Mutating a nanobody against the hydrolase TatD

A histidine near the end of a helix marks this site on the hydrolase TatD from Pseudomonadota, where polar side chains mingle with leucines and isoleucines. Nothing here is measured in a lab: structures and effects alike are computed predictions.

Target: MIVYDAHCHLEAVRQINSPRPLAVAAVNLQDIIKLDKYRQQNNLAKIGIGIHPWFIDPEVELINYQQQLIAIIETYQPDFIGECGLDYNKPHFEYQQLLCELHCKLAQHYQLPIIFHCVRAYNQLLQIIARYPTLKGMLHGFNSNSEMARQLTKKNISLGIGSLVTNPNTQIYKSVAKLPLEFILVESDSPFMPMTGQEYSTPDDCLTYATAIANQQQKTQQEITCRVNANWIKLFS

Starting nanobody: QVQLVESGGGLVQPGRSLRLSCAASGYTKSFIYSAWYRQAPGKQRELVASILDEDLALYADSVKGRFTISRDNGKNTVYLQMNSLKPEDTAVYYCNVPFLNYWGQGTQVTVSS

The two are predicted to dock like this:
């Protein structure tokens, strides 16, 4: 069975044993050329453009980031906005919020799905998203309780579930049984976020994560795979 | 063929105001994204203000709070209201629509006592 990958990075595409629909996110604007080339060579790929909060250049003014993003969107026609968002552990958190809001504005304007990074900033992210009622998207790496999931899904933000669902000590392991299936997506975040004992992750690992979800939801692997793949198509098509 | 014509420049004293206009012709749709740039002698052209649709306006730090970009899609016209002008605002001002790679002749703004 093939599970579609809702979030990975360009390095992942070199280590796929079973080809699949996958969403490949940028972390900076320079990624677009390589991503577009990859998409031209692989009709299963969706590509995204965004400024990940780890890669903000604080010397670039917001107006210049807007111009660069618009120029890239108009030239390359990416399939989604992302990866972007908030990371409280990283510098320039106020500027992160301005850029995150810029990505939301562009995603709503261009009617593109948006893929969020969010670390220790769920409340700030929800406040931003509330101003953009027609957004659809995904929070990648979801690792919180069912109440936070409810708040995100009410705003049409799906939940990206990766390797942490296999670890009994995580919030997502404890909450996944209660999550709404119509908002669940599976992701590798490849090459990052490997399972315990692995050096790196691959998109092929998504089957293991879907199996863990199936066990927790008391459903078959086939049922979960069909549902998460349908959710992937709905978000990225 | 798209043409962009800037107007409204002139010589003014510091602290005064000017309103620039950019008229577009040959464009069959409303502007989605419009921008004002300026180029002072011996300097690179810099982005000053931009607007996406009618409500998503951004400004360079050097003009924030003093300049206002707006547009009238019914007239295919973009405006730049420039208040509290300073000598460092002296430049040729251009409007631009990305992806068309068209630049008009610009309009000269000179701020001098």
């Amino acid at each position: 069975m093939i599970v579609y990958d809702a979030h990975c990075h360009l390095e992942a595409v070199r280590q796929i044993n079973s080809p699949r629909p996958l969403a490949v996110a940028a972390v900076n604007l320079q990624d677009i050329i390589k991503l577009d080339k990859y998409r031209q060579q692989n009709n299963l790929a969706k590509i995204g453009i965004g400024i990940h909060p780890w890669f903000i250049d604080p010397e670039v003014e917001l107006i210049n980031y807007q111009q660069q993003l618009i120029a890239i969107i108009e030239t390359y026609q990416p399939d989604f906005i992302g990866e972007c968002g908030l990371d409280y552990n990283k510098p320039h958190f106020e500027y992160q919020q301005l850029l995150c809001e810029l990505h939301c504005k562009l995603a709503q304007h261009y009617q593109l799905p948006i893929i969020f990074h969010c670390v220790r900033a769920y409340n700030q992210l929800l406040q931003i998203i509330a101003r953009y009622p027609t957004l659809k998207g995904m929070l990648h790496g979801f690792n919180s309780n069912s109440e936070m999931a409810r708040q995100l899904t009410k705003k049409n933000i799906s939940l990206g579930i990766g390797s942490l669902v296999t670890n009994p000590n995580t919030q997502i392991y404890k909450s996944v049984a209660k999550l709404p299936l119509e908002f669940i997506l599976v992701e590798s975040d490849s090459p990052f976020m490997p399972m315990t004992g692995q050096e790196y992750s691959t998109p092929d690992d998504c089957l293991t994560y879907a199996t863990a979800i199936a066990n927790q939801q008391q459903k078959t692997q086939q049922e979960i795979t069909c549902r998460v793949n349908a959710n992937w198509i709905k978000l990225f098509s | 063929q798209v043409q962009l014509v800037e107007s409204g420049g002139g010589l003014v004293q510091p602290g005064r105001s000017l309103r620039l206009s950019c008229a577009a012709s040959g464009y069959t749709k409303s502007f989605i994204y419009s921008a004002w740039y300026r180029q002072a002698p011996g300097k690179q052209r810099e982005l000053v203000a931009s607007i996406l649709d009618e409500d998503l306006a951004l400004y360079a730090d050097s003009v924030k709070g003093r300049f206002t970009i707006s547009r009238d899609n019914g007239k295919n016209t973009v405006y730049l209201q420039m208040n509290s002008l300073k000598p460092e605002d002296t430049a040729v001002y251009y409007c631009n629509v990305p992806f068309l790679n068209y630049w008009g002749q610009g309009t000269q703004v000179t701020v001098s006592s």

Numbering runs sequentially along each chain, without an antibody scheme. The histidine is target H109. Each round mutates the parent, the best nanobody so far, and is compared with it.

Round 1. L52H replaces a CDR2 leucine that rests against target I70 and H109. The variant scores far below the parent and has no reliable pose. A polar ring probably suits the greasy I70 poorly.

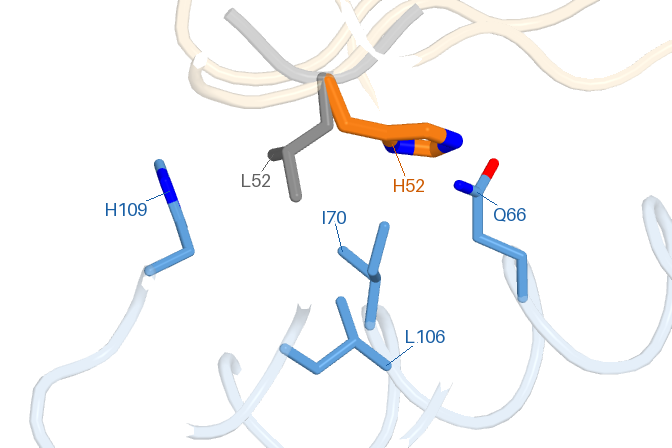
L52H overlaid on the parent's pose near target I70 and H109, with the old side chain gray, the new one orange and target residues blue. In every panel, a dashed line is a polar contact in that particular model; only those that persist from model to model count as bonds in the text.

Round 2. L52Y puts tyrosine in place of the same leucine. This is also predicted to be very harmful, and the nanobody finds no convincing placement. The ring's bulk or the cost of burying its hydroxyl could be responsible.

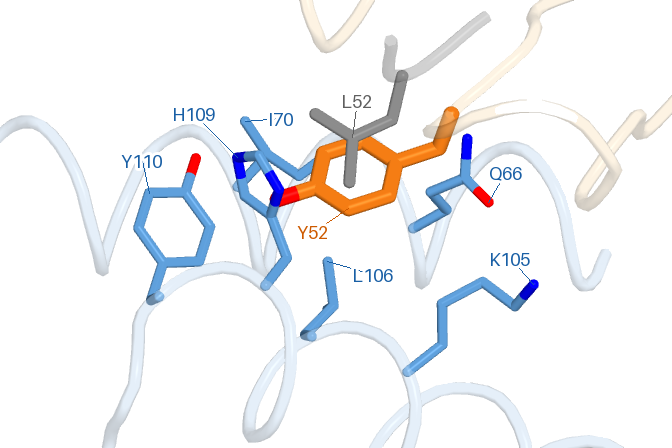
L52Y with target I70, L106, H109 and Y110.

Round 3. Y33L removes a CDR1 ring that lies over target Q67 and I70. The result is a much poorer predicted binder with an uncertain pose. Leucine may be unable to cover both residues as the flat ring does.

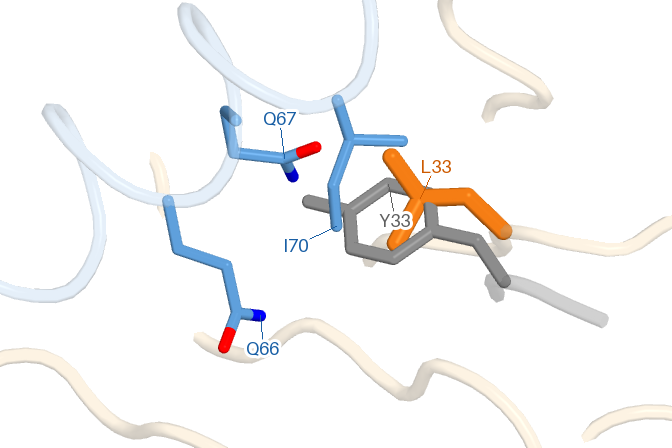
Y33L with target Q66, Q67 and I70.

Round 4. S50I, L52F, L56W and L58I all alter CDR2. In the parent, S50 touches target I63 and hydrogen-bonds to Q66, L52 meets I70 and H109, L56 leans on K105, and L58 covers L62, I63 and Q66. The set scores far below the parent, without a dependable pose. Added bulk and the loss of the serine hydroxyl are plausible causes, but cannot be separated.

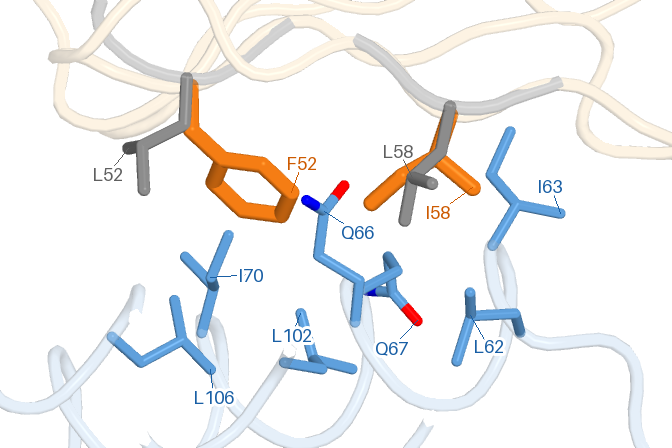
L58I and L52F overlaid on the parent's pose near target L62, I63, Q66 and I70.

Round 5. L52F now changes only the leucine beside target I70 and H109. It is predicted to be helpful and is carried forward. F52 keeps both contacts and adds target K105, L106 and Y110. Binder D55 gains a salt bridge to K105, while D53 loses its hydrogen bond to H109. Since histidine and tyrosine fare badly here, the site seems to want a wholly nonpolar side chain.

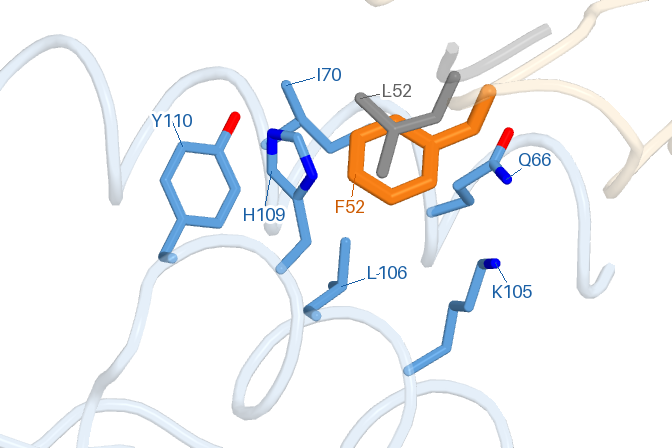
L52F among target I70, K105, L106, H109 and Y110.

Round 6. S50P, L58E and F99I replace the serine bonded to target Q66, the leucine over L62, I63 and Q66, and a CDR3 ring against I70, A71 and E74. Together they are predicted to be very harmful, leaving no trustworthy complex. Proline may distort the strand, and glutamate brings charge to a hydrophobic patch, though neither is tested alone.

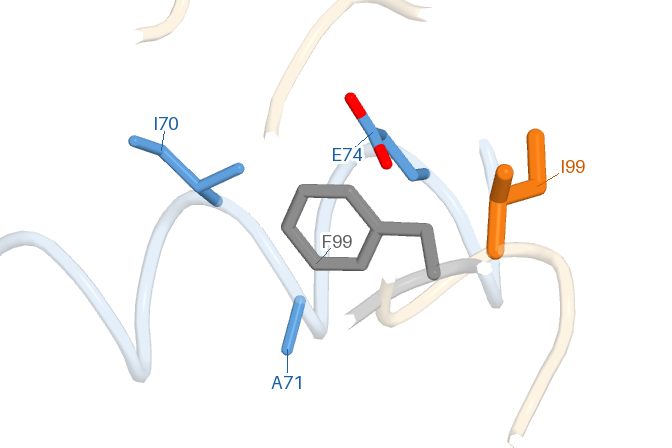
F99I with target I70, A71 and E74.

Round 7. D53S removes a CDR2 carboxylate that, in this parent, forms a salt bridge with target K105. The variant scores far below the parent and lacks a settled pose. The charge pair may help hold this version of the loop in place.

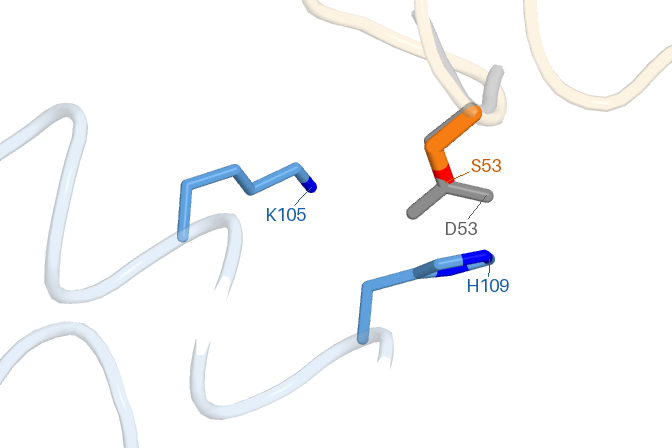
D53S with target K105 and H109.

Round 8. Y33H, S50K, F52L and Y59I come together. Y33 covers target Q67 and I70, S50 bonds to Q66, F52 sits among I70, K105, L106, H109 and Y110, and Y59 grazes E61 and I63. The combination is a far poorer predicted binder, with no clear placement. A long, charged lysine at the serine's position is one suspect among four.

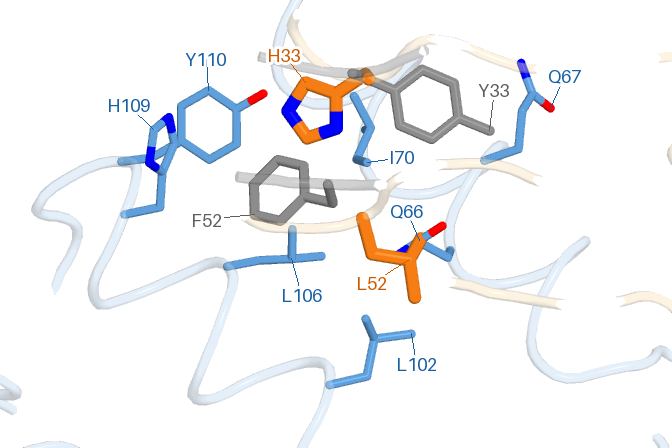
F52L and Y33H overlaid on the parent's pose near target Q67, I70, H109 and Y110.

Round 9. L58M swaps the leucine over target L62, I63 and Q66 for a more flexible chain. It scores below the parent. Methionine reaches the same three residues, while binder F52 loses contact with target K105. Leucine's branched shape may seat CDR2 better.

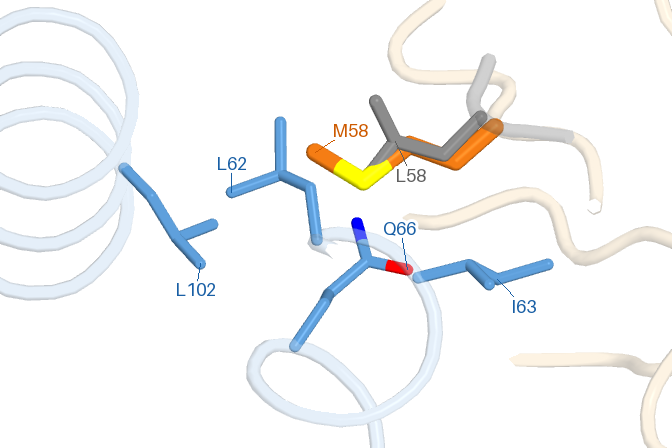
L58M with target L62, I63 and Q66.

Round 10. I32K, D53S, Y59Q and F99L span all three CDRs. Beforehand, I32 touches target H109, D53 pairs with K105, Y59 brushes E61 and I63, and F99 meets I70, A71 and E74. The variant is a better predicted binder and becomes the parent. K32 makes no lasting contact, S53 and Q59 only skim H109 and I63 respectively, and L99 retains E74. Framework Y37 gains a hydrogen bond to target Q67, but L47 leaves Q67, F52 leaves K105, and the D55 salt bridge disappears. A slight reseating may explain the gain, though no single mutation can be credited. D53S, very harmful alone, is tolerated in this company.

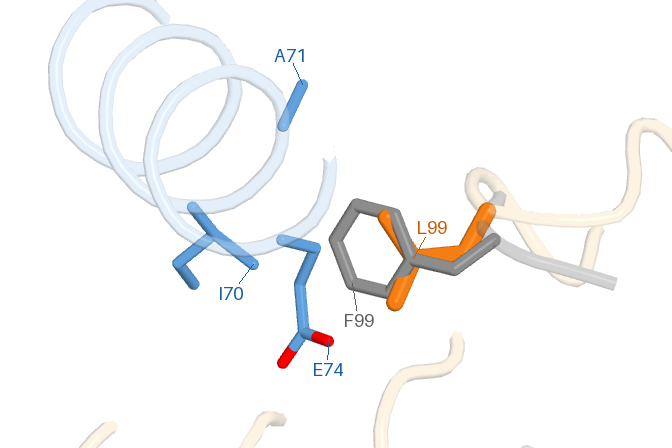
F99L with target I70, A71 and E74.

Round 11. F52L restores leucine where the ring now touches target I70, H109 and Y110. This scores far above the parent and is kept. L52 holds all three contacts, and binder L99 gains target A71. The preference of round 5 has reversed, perhaps because the smaller side chain lets the altered loops settle closer. The best size here appears to depend on the surrounding mutations.

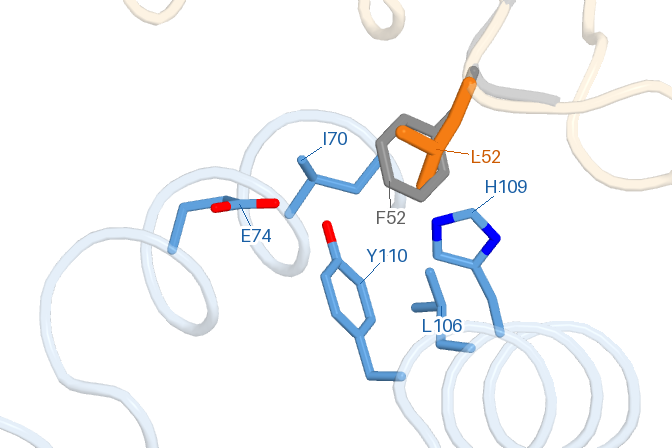
F52L with target I70, H109 and Y110.

Round 12. S50F, D55Q and L56W replace the serine bonded to target Q66, an aspartate with a backbone hydrogen bond to K105, and a leucine against K105, L106 and H109. The predicted effect is severe harm, and no credible pose emerges. Two large rings may overcrowd the CDR2 face.

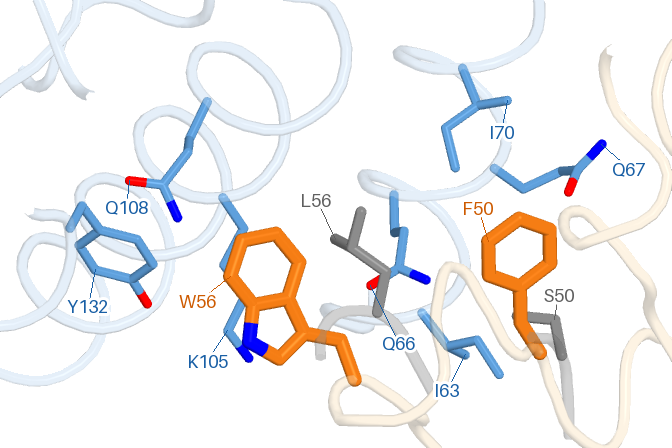
L56W and S50F near target I63, Q66, I70 and K105.

Round 13. K29R exchanges one positive CDR1 residue for another, at a position with no steady target contact. It is predicted to be neutral, and the parent stays. Arginine also remains clear of the target, which probably explains the indifference.

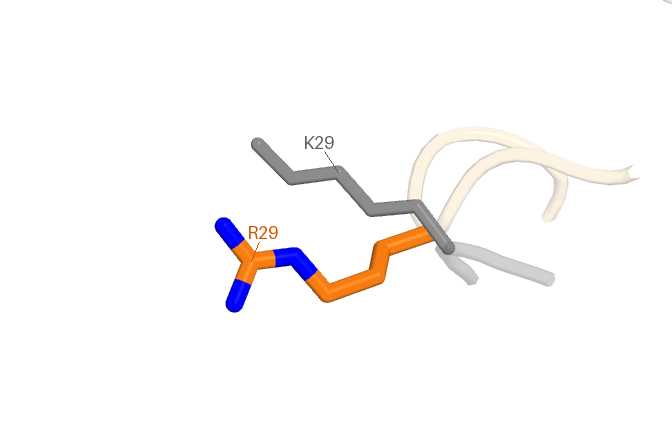
K29R, with no target residue close enough to draw.

Round 14. S34V in CDR1 joins L100K and N101D in CDR3, and none of the old residues holds a target contact. The trio is predicted to be helpful and is carried forward. The new residues make no steady contact either, so the interface does not explain the gain. An effect on loop shape is possible.

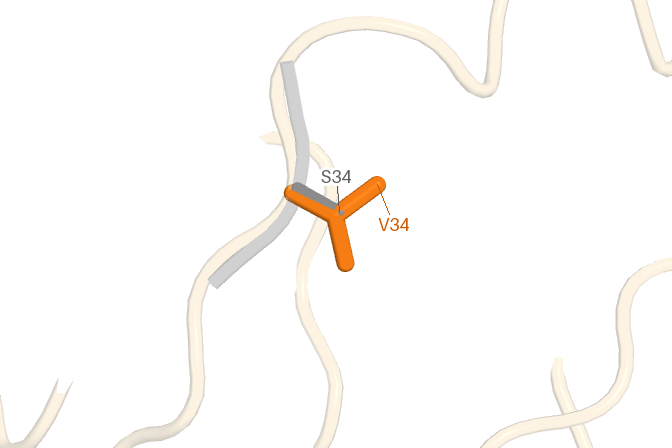
S34V, with no target residue near enough to show.

Round 15. L56W alone enlarges a leucine nestled among target Q66, K105, L106 and H109. The variant is a much poorer predicted binder. Tryptophan keeps K105 and reaches L102 but gives up the other three. Binder L52 also loses target Y110, and D55 loses its backbone bond to K105. The indole seems too large for the niche, which may also contribute in rounds 4 and 12.

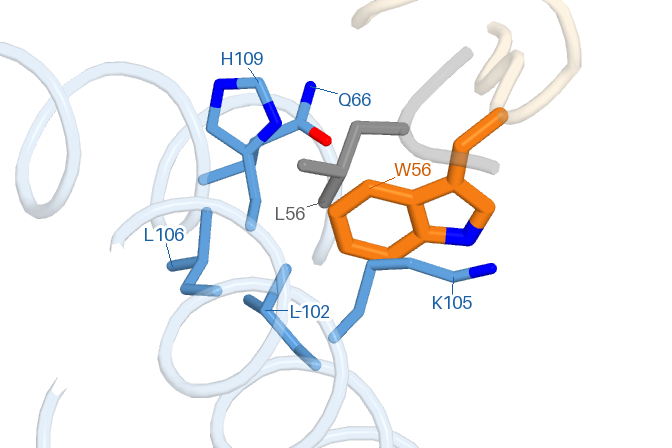
L56W with target Q66, L102, K105, L106 and H109.

Round 16. Y33G, S50N and D55A replace the ring over target Q67 and I70, the serine at I63 and Q66, and the aspartate bonded through its backbone to K105. The set scores below the parent. G33 only grazes I70 and E74, whereas N50 hydrogen-bonds to Q66, Q67 and the I63 backbone, and A55 keeps the backbone bond. Binder L47 gains target N64 and Q67, and P98 gains A71, but Y37 loses its Q67 bond and L99 leaves A71. The new contacts may fail to repay the missing ring, although the mutations are not separated.

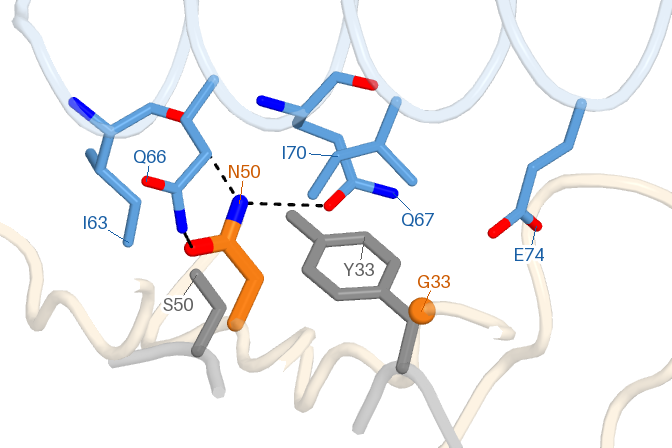
S50N and Y33G with target I63, Q66, Q67, I70 and E74.

The best design overall comes from round 14 and scores far above the start, with a confidently predicted interface. It carries I32K, S34V, D53S, Y59Q, F99L, L100K and N101D, with position 52 back at leucine.

Final nanobody: QVQLVESGGGLVQPGRSLRLSCAASGYTKSFKYVAWYRQAPGKQRELVASILSEDLALQADSVKGRFTISRDNGKNTVYLQMNSLKPEDTAVYYCNVPLKDYWGQGTQVTVSS

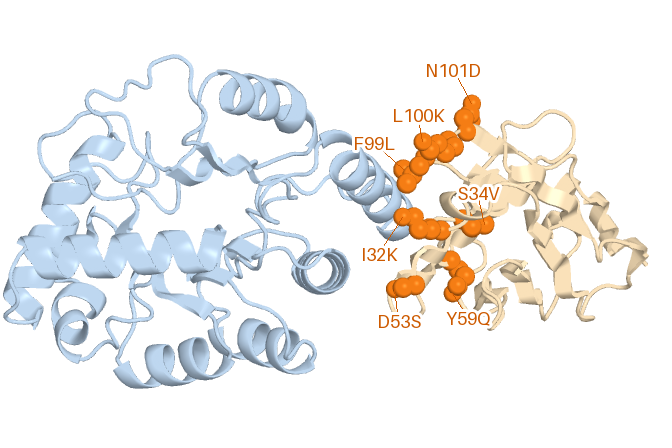
The final complex, with the target pale blue, the binder pale orange and side chains that differ from the start as orange spheres.

The predictions favor compact hydrophobic side chains against this target's two helices: binder L52 at target I70, H109 and Y110, L56 among Q66, K105, L106 and H109, and L58 over L62, I63 and Q66. They also favor keeping the Y33 ring across target Q67 and I70, and the small, polar S50 bonded to Q66, although S50 is only ever mutated alongside others. Around this core, binder Y37 bonds to target Q67, the D55 backbone bonds to K105, L47 meets I63, and L99 covers A71 and E74. Binder D61 contacts target E61 despite their like charges, a pairing left untested. The modelled results argue against polar rings at binder position 52, tryptophan at 56, methionine at 58 and trimming the ring at 33. Phenylalanine at 52 and serine at 53 depend on context, and need rechecking whenever the surrounding loops change.